The target was an ester cyclase from the Terrabacteria group.

Target sequence: MEAENAHDFERCIAMFAHPRYEIIATGEVWDGHSGVNALLQENKKGFPDFRFHPESFHHSAEAVIVEGRFTGTHSGNWRGLPPTGRKVDFRLIIVFQFEGEQMVCERTYFDIGTPLRQLGVARDPNSRVGKLATAFNHPVVVGRAMIRSALNR

Starting minibinder sequence: MDELTKEFFEFMFDPDFDLSNEEDRKLFHKLFREFARRLEENRKNPEKAKFLKDILIALINKFIPI

Modelled complex:
Amino acid sequence: MEAENAHDFERCIAMFAHPRYEIIATGEVWDGHSGVNALLQENKKGFPDFRFHPESFHHSAEAVIVEGRFTGTHSGNWRGLPPTGRKVDFRLIIVFQFEGEQMVCERTYFDIGTPLRQLGVARDPNSRVGKLATAFNHPVVVGRAMIRSALNR
Amino acid sequence: MDELTKEFFEFMFDPDFDLSNEEDRKLFHKLFREFARRLEENRKNPEKAKFLKDILIALINKFIPI
């Protein structure tokens, strides 16, 4: 089943003449059959039960836009992170971009902080501890802004 | 049943369908775009909107490697 799903990724990627995935949250571009397949295989390795749950659809002249959620359990190595056993459940938007009648790109938008907090590898900035840590971690930026303001007086 | 919906059912139940084939790929792209457009045009009709949404979900679940 999993080996057949991996081969199905390669065949499904062929639905693009030239596949391209853009992940806006990280700035990554995974281009071509081998690039997109590597992304999908990495995600499946880390989250074997990874699933997209479409919720809303929107249309424009050159795109189909889908709002939904990704869910999964971090039960394998993923991007160098050993399995945490934690679950992810986060909202995203997928833009399926067309040029003429051909799909040319899958572009995803989501808050990267959400799944990273769910995995325990980023702090929750809205918690009391997270708000204190955020303020502590930004004193250099604030201090440099104050110094620049004083020097330009 | 209109021609586009007939094409959807024929596509979904075609055992020889292969997205690496250019004509099958074009058919999938056509179905995905056109049903999304129809959903937008019929968003205020709950019964039609549910039917069109179910078609789009079926297309995503079968063919889009998200």

Every structure and outcome below came from prediction, and no affinity was measured.

The first mutant combined F32→N and K53→Y. Binder F32, on helix 2, lay against target V64, F96 and M103, while K53, on helix 3, touched target F57 and hydrogen-bonded to the backbone of E55. With both introduced, the predicted verdict was severe impairment, so the starting design remained the parent. No reliable complex emerged. A polar asparagine plausibly suited that greasy patch poorly, though either change could have been responsible.

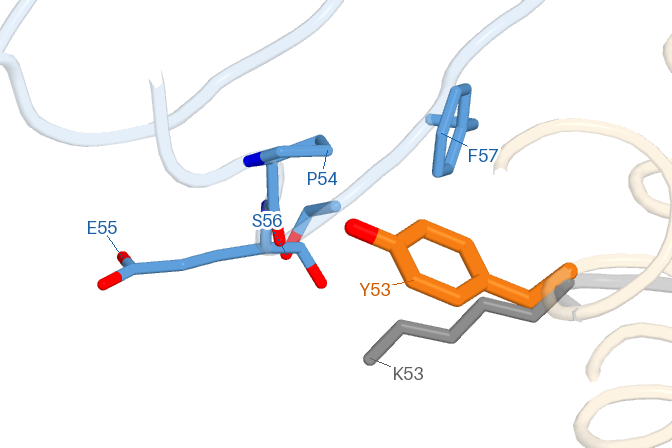
K53→Y overlaid on the parent's pose, with the old side chain gray, the new one orange, and target P54, E55, S56 and F57 blue. The close-ups each come from a single predicted structure, whose polar contacts are dashed; a bond that most other predictions lack is treated as absent in the text.

Next came R25→Y with K53→N. R25, on helix 2, rested on target M15 and F16, and K53 reached target E55 and F57. Predicted binding fell far below the parent's, and the binder could not be placed with confidence. Losing the lysine's backbone hydrogen bond might explain both K53 mutants, but neither isolated it.

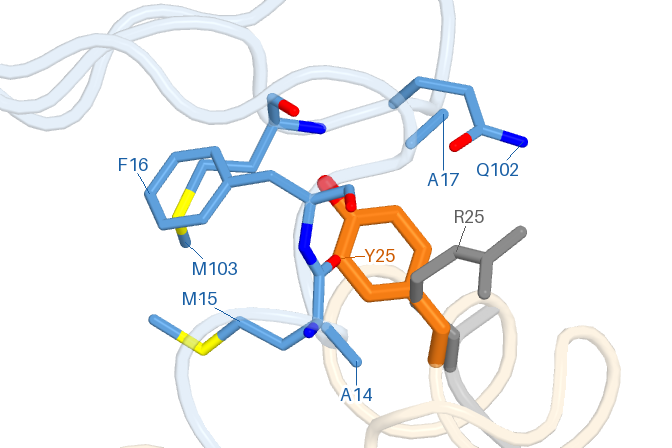
R25→Y overlaid on the parent's pose, near target M15, F16 and M103.

R25→K alone kept the positive charge beside target M15 and F16. It was flagged for a predicted loss of affinity. The lysine still met M15 and hydrogen-bonded to the backbone of target A14, but it left F16, and binder I60 lost target F52. Charge alone apparently could not replace arginine's reach and flat tip.

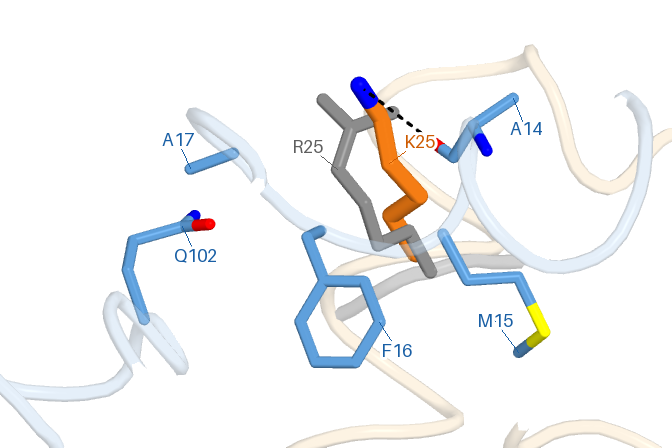
R25→K beside target A14, M15 and F16.

F28→Y and L39→F altered two helix 2 residues that touched target M15 and F57, respectively. The pair was instructive because predicted binding hardly moved. Y28 kept M15, and F39 met target S56 as well as F57. Other helix 2 residues gained contacts while binder K53 and I57 lost F57, so gains and losses may have cancelled.

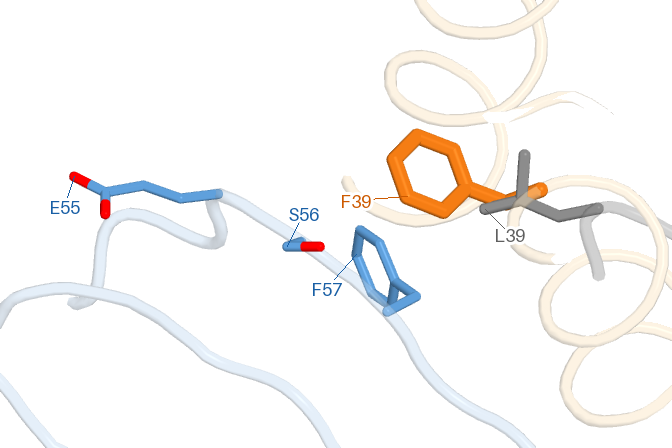
L39→F beside target E55, S56 and F57.

E40→S removed a helix 2 carboxylate that only grazed target H58 and H59. With serine in place, the computed verdict was essentially no change. S40 just brushed H59, suggesting that this peripheral position contributed little.

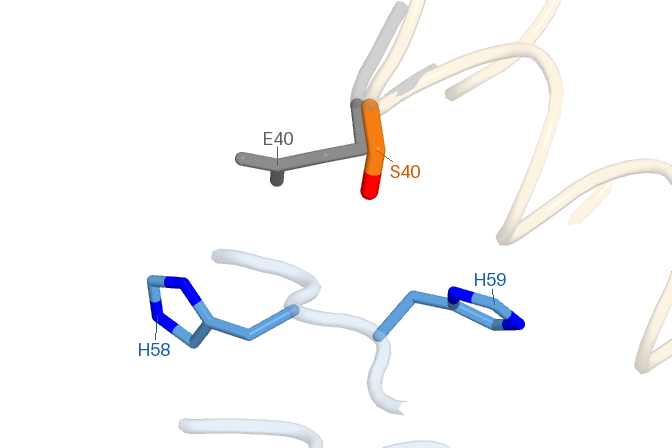
E40→S near target H58 and H59.

I57→V trimmed a helix 3 side chain lying on target P54 and F57. Modelled binding stayed about level with the parent's. Valine kept both partners, so the extra carbon seemed dispensable. Elsewhere, binder K62 came near the like charge of target R11.

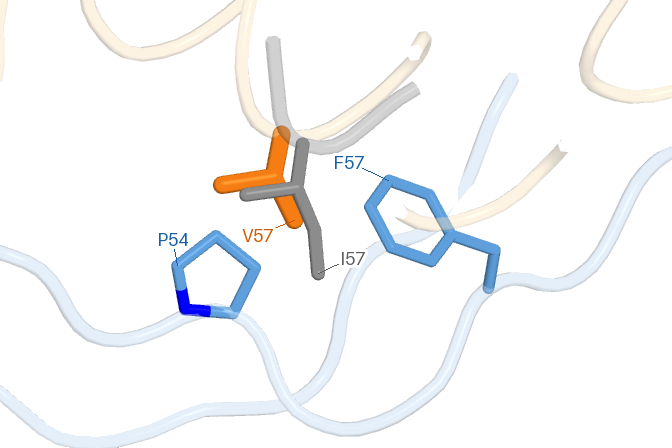
I57→V beside target P54 and F57.

L19→I was paired with I66→W. Binder L19, in a loop, touched target M15, and the C-terminal I66 sat among target F52, F70 and I94. The prediction marked the pair as roughly neutral for affinity. I19 added target R11 and W66 added target E106, but binder I60 lost target F52 and V66. The bulky indole may have won contact at a neighbor's expense.

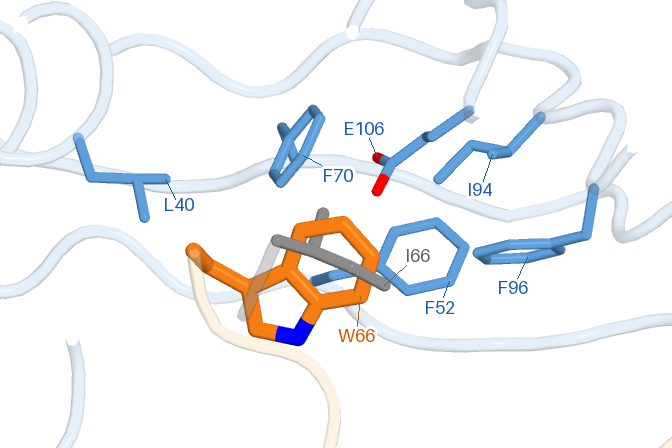
I66→W among target F52, F70, I94 and E106.

Another mutant joined K6→R to P65→I. K6, on helix 1, had no lasting contact with the target, whereas P65, in the binder's tail, met target F9, C12, M15 and L40. The point to note was that predicted binding barely shifted. R6 remained uninvolved and I65 kept only F9 and C12, which suggested that proline was not essential there.

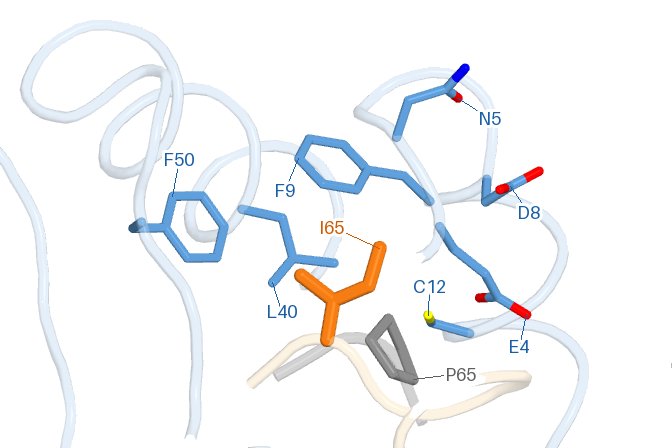
P65→I near target F9, C12 and L40.

L19→F and F28→D replaced two binder residues that both leaned on target M15. Once they were introduced, the prediction was for much weaker binding, with no dependable pose. Putting a carboxylate against methionine was probably costly, since burying a charge strips away its water, but the larger ring at 19 could also have interfered.

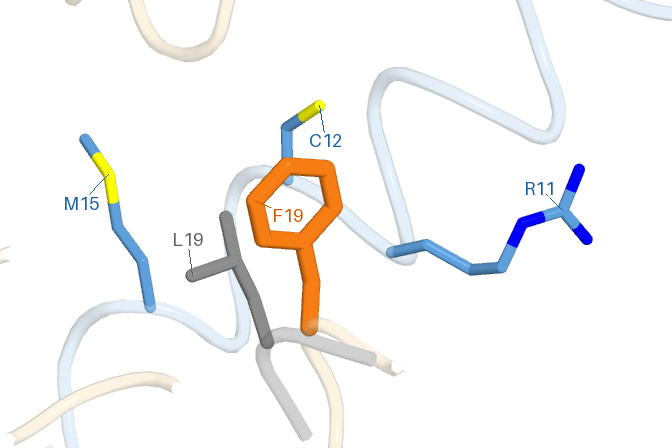
L19→F overlaid on the parent's pose, near target R11, C12 and M15.

R43→A and L56→D both concerned target F57: the binder's loop residue R43 hydrogen-bonded to its backbone, and L56, on helix 3, lay against it. Computed binding dropped steeply from the parent's, leaving no trustworthy structure. Alanine could not supply the side-chain hydrogen bond, and aspartate was a poor partner for a phenyl ring. Either might have sufficed.

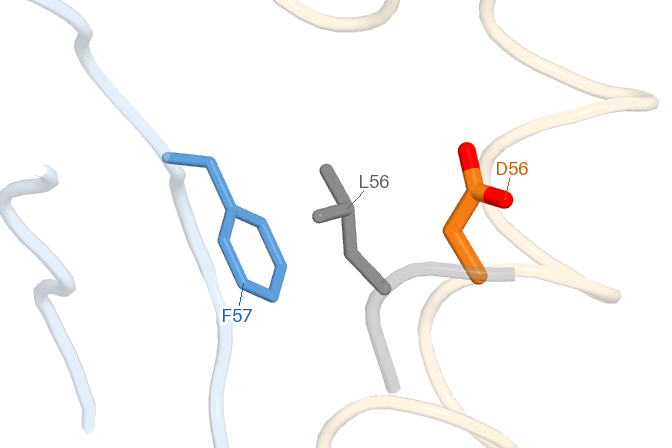
L56→D overlaid on the parent's pose, beside target F57.

I57→V returned, now with I66→L. The first isoleucine touched target P54 and F57, and the second target F52, F70 and I94. This mutant registered as making little difference to predicted affinity. V57 again held its contacts, while L66 kept F70 and traded the other two for target F50. The site seemed to accept several hydrophobic shapes.

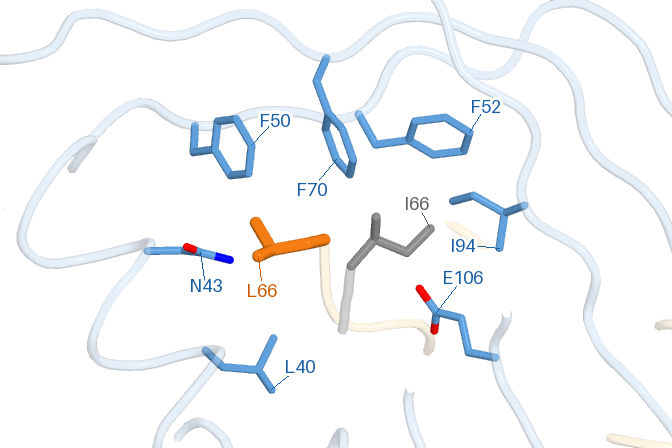
I66→L among target F50, F52, F70 and I94.

I60→V and I66→V shortened two binder residues that shared target F52. I60, on helix 3, also met target P54, F57 and V66, and I66 also met target F70 and I94. The pair merited attention because it improved predicted binding, and it became the new parent. Binder V60 gave up target V66, and binder V66 gave up target I94. Those losses did not explain the gain. Smaller side chains perhaps eased crowding, but neither change was tested alone.

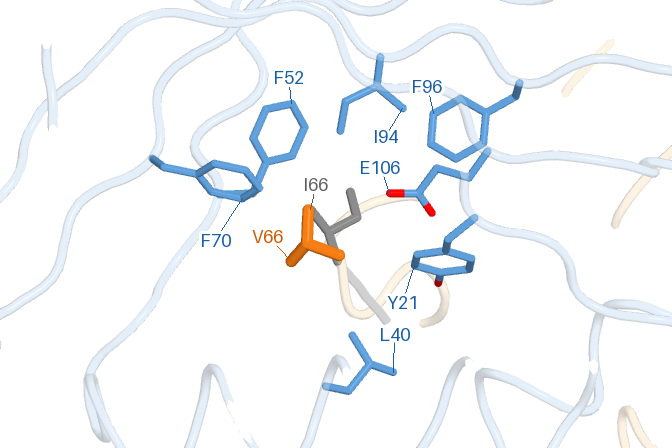
I66→V among target F52, F70 and I94.

On that parent, D54→F replaced a helix 3 aspartate with no persistent target contact. With phenylalanine there, the computed verdict was a large impairment, and no convincing complex formed. The contacts offered no explanation, although an effect on the binder's own fold or surface was conceivable.

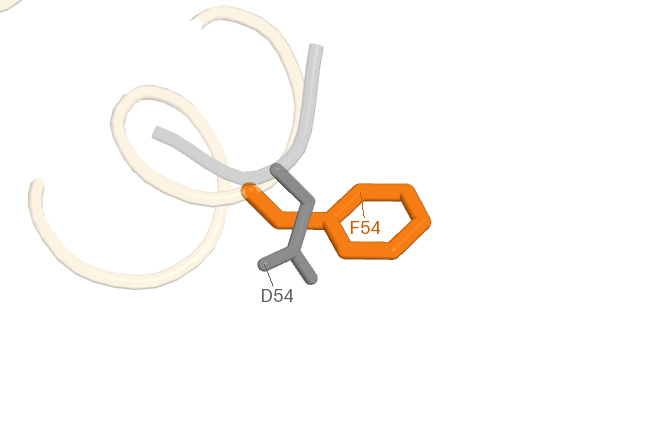
D54→F, with no target residue near enough to draw.

E22→K came with F32→A, both on helix 2. E22 had no regular partner on the target, while F32 covered target V64, F96 and M103. Predicted binding was sharply down against the parent, and the binder's placement became uncertain. Both mutants lacking F32 thus fared badly, consistent with the ring being an anchor, though each carried a second change.

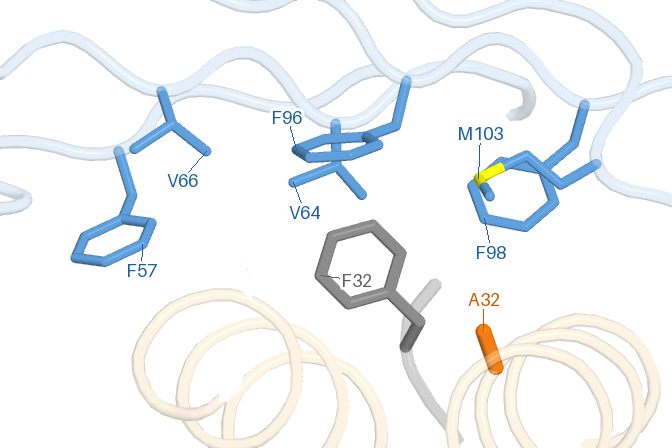
F32→A facing target V64, F96, F98 and M103.

L56→I and F63→L were hydrophobic swaps on helix 3, where L56 touched target F57 and F63 skimmed target C12 and M15. The prediction flagged a large loss of affinity and gave no reliable pose. Such modest contacts hardly accounted for it. Isoleucine's branching near the backbone, or the loss of the ring, may have disturbed packing within the binder.

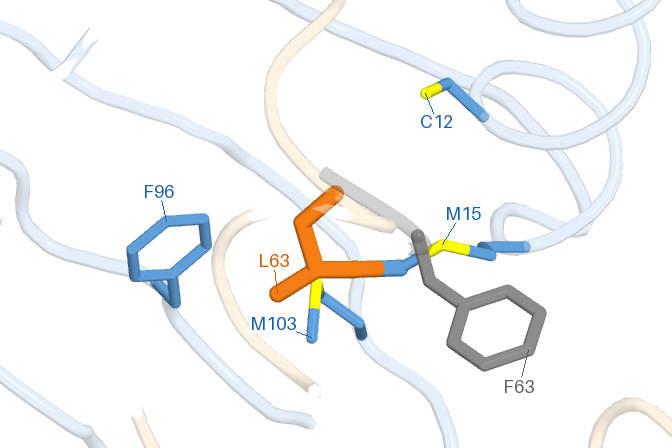
F63→L near target C12, M15, F96 and M103.

R33→A truncated a helix 2 arginine that lay along target F98 and hydrogen-bonded to the backbones of target A61 and G100. It was telling because, on its own, it greatly weakened predicted binding. No well-defined complex remained. The arginine probably fastened the helix to those target loops, which a methyl group could not do.

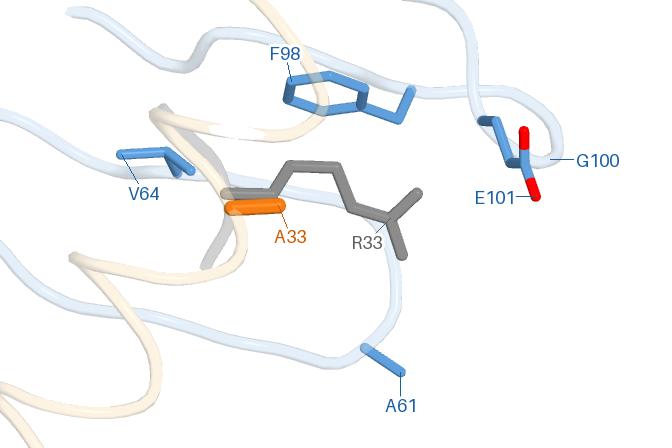
R33→A overlaid on the parent's pose, near target A61, F98 and G100.

S20→R was combined with P65→V. Binder S20, in a loop, scarcely reached target A14, and P65 in this parent touched target C12 and L40. With both introduced, the predicted verdict was improvement, and both were carried forward. R20 lay against target A14 and E10, forming a salt bridge with the latter. V65 kept C12 and made a backbone hydrogen bond to target Y21, perhaps because replacing proline freed the backbone and supplied an amide hydrogen. Since the earlier mutant with isoleucine at 65 had been neutral, removing proline was unlikely to be the whole explanation, and the credit could not be divided.

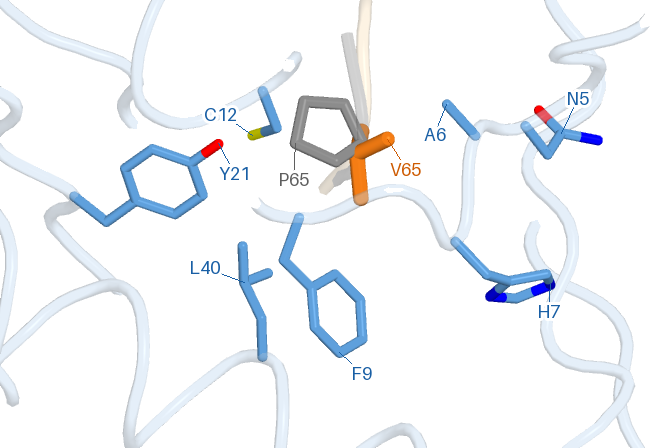
P65→V near target F9, C12, Y21 and L40.

H29→I replaced a helix 2 histidine that hydrogen-bonded to the backbones of target M15 and M103 and touched target F98, Q102 and M103. Modelled binding rose above the parent's, and the change was kept. Isoleucine gave up those bonds and settled against target F98, E101 and Q102. Binder F32 gained F98, while binder R25 lost target F16 and A17. Better nonpolar packing around F98 apparently outweighed the lost hydrogen bonds.

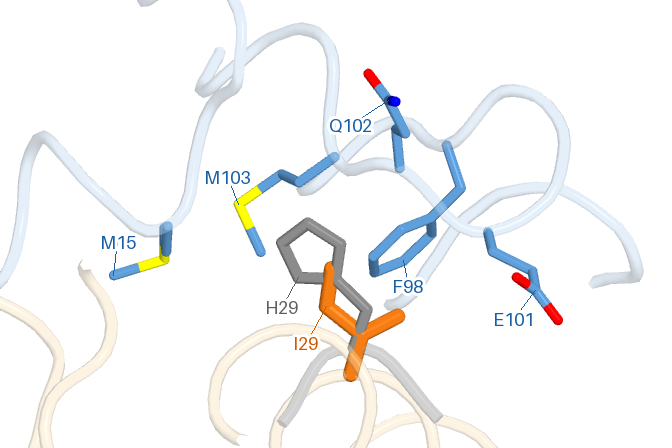
H29→I beside target F98, E101, Q102 and M103.

That mutant was the best overall. It carried S20→R, H29→I, I60→V, P65→V and I66→V, and was predicted to bind far better than the starting design.

Final sequence: MDELTKEFFEFMFDPDFDLRNEEDRKLFIKLFREFARRLEENRKNPEKAKFLKDILIALVNKFIVV

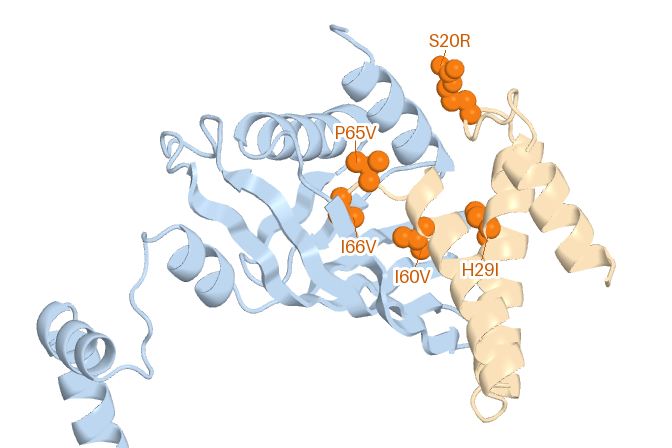
The whole final complex, with the target pale blue, the binder pale orange and side chains that differ from the start as orange spheres.

Taken together, the predictions favored a hydrophobic interface edged with hydrogen bonds to the target's backbone. On binder helix 2, that meant isoleucine at 29 and phenylalanine at 32 over the patch formed by target V64, F96 and F98, with arginine at 33 reaching the backbones of target A61 and G100. Arginine was also preferred to lysine at 25, where it joined binder L19 and I64 around target M15. Target F57 was surrounded by nonpolar binder residues at 39, 56, 57 and 60, while binder R43 and K53 bonded to the backbone of the same strand.

Toward the binder's C terminus, the predictions favored compact valines at 60, 65 and 66, facing target F52 and the surface around F9, C12 and Y21. These arrived in paired changes, as did arginine at 20, whose salt bridge did not persist in the final model. Binder positions 40 and 57 tolerated smaller residues, and mutants with extra bulk at 39 or 66 gained nothing. The predictions argued most directly against alanine at 33 and phenylalanine at 54. On the less certain evidence of double mutants, they also disfavored replacing F32 or K53, placing aspartate at 28 or 56, and combining L56→I with F63→L.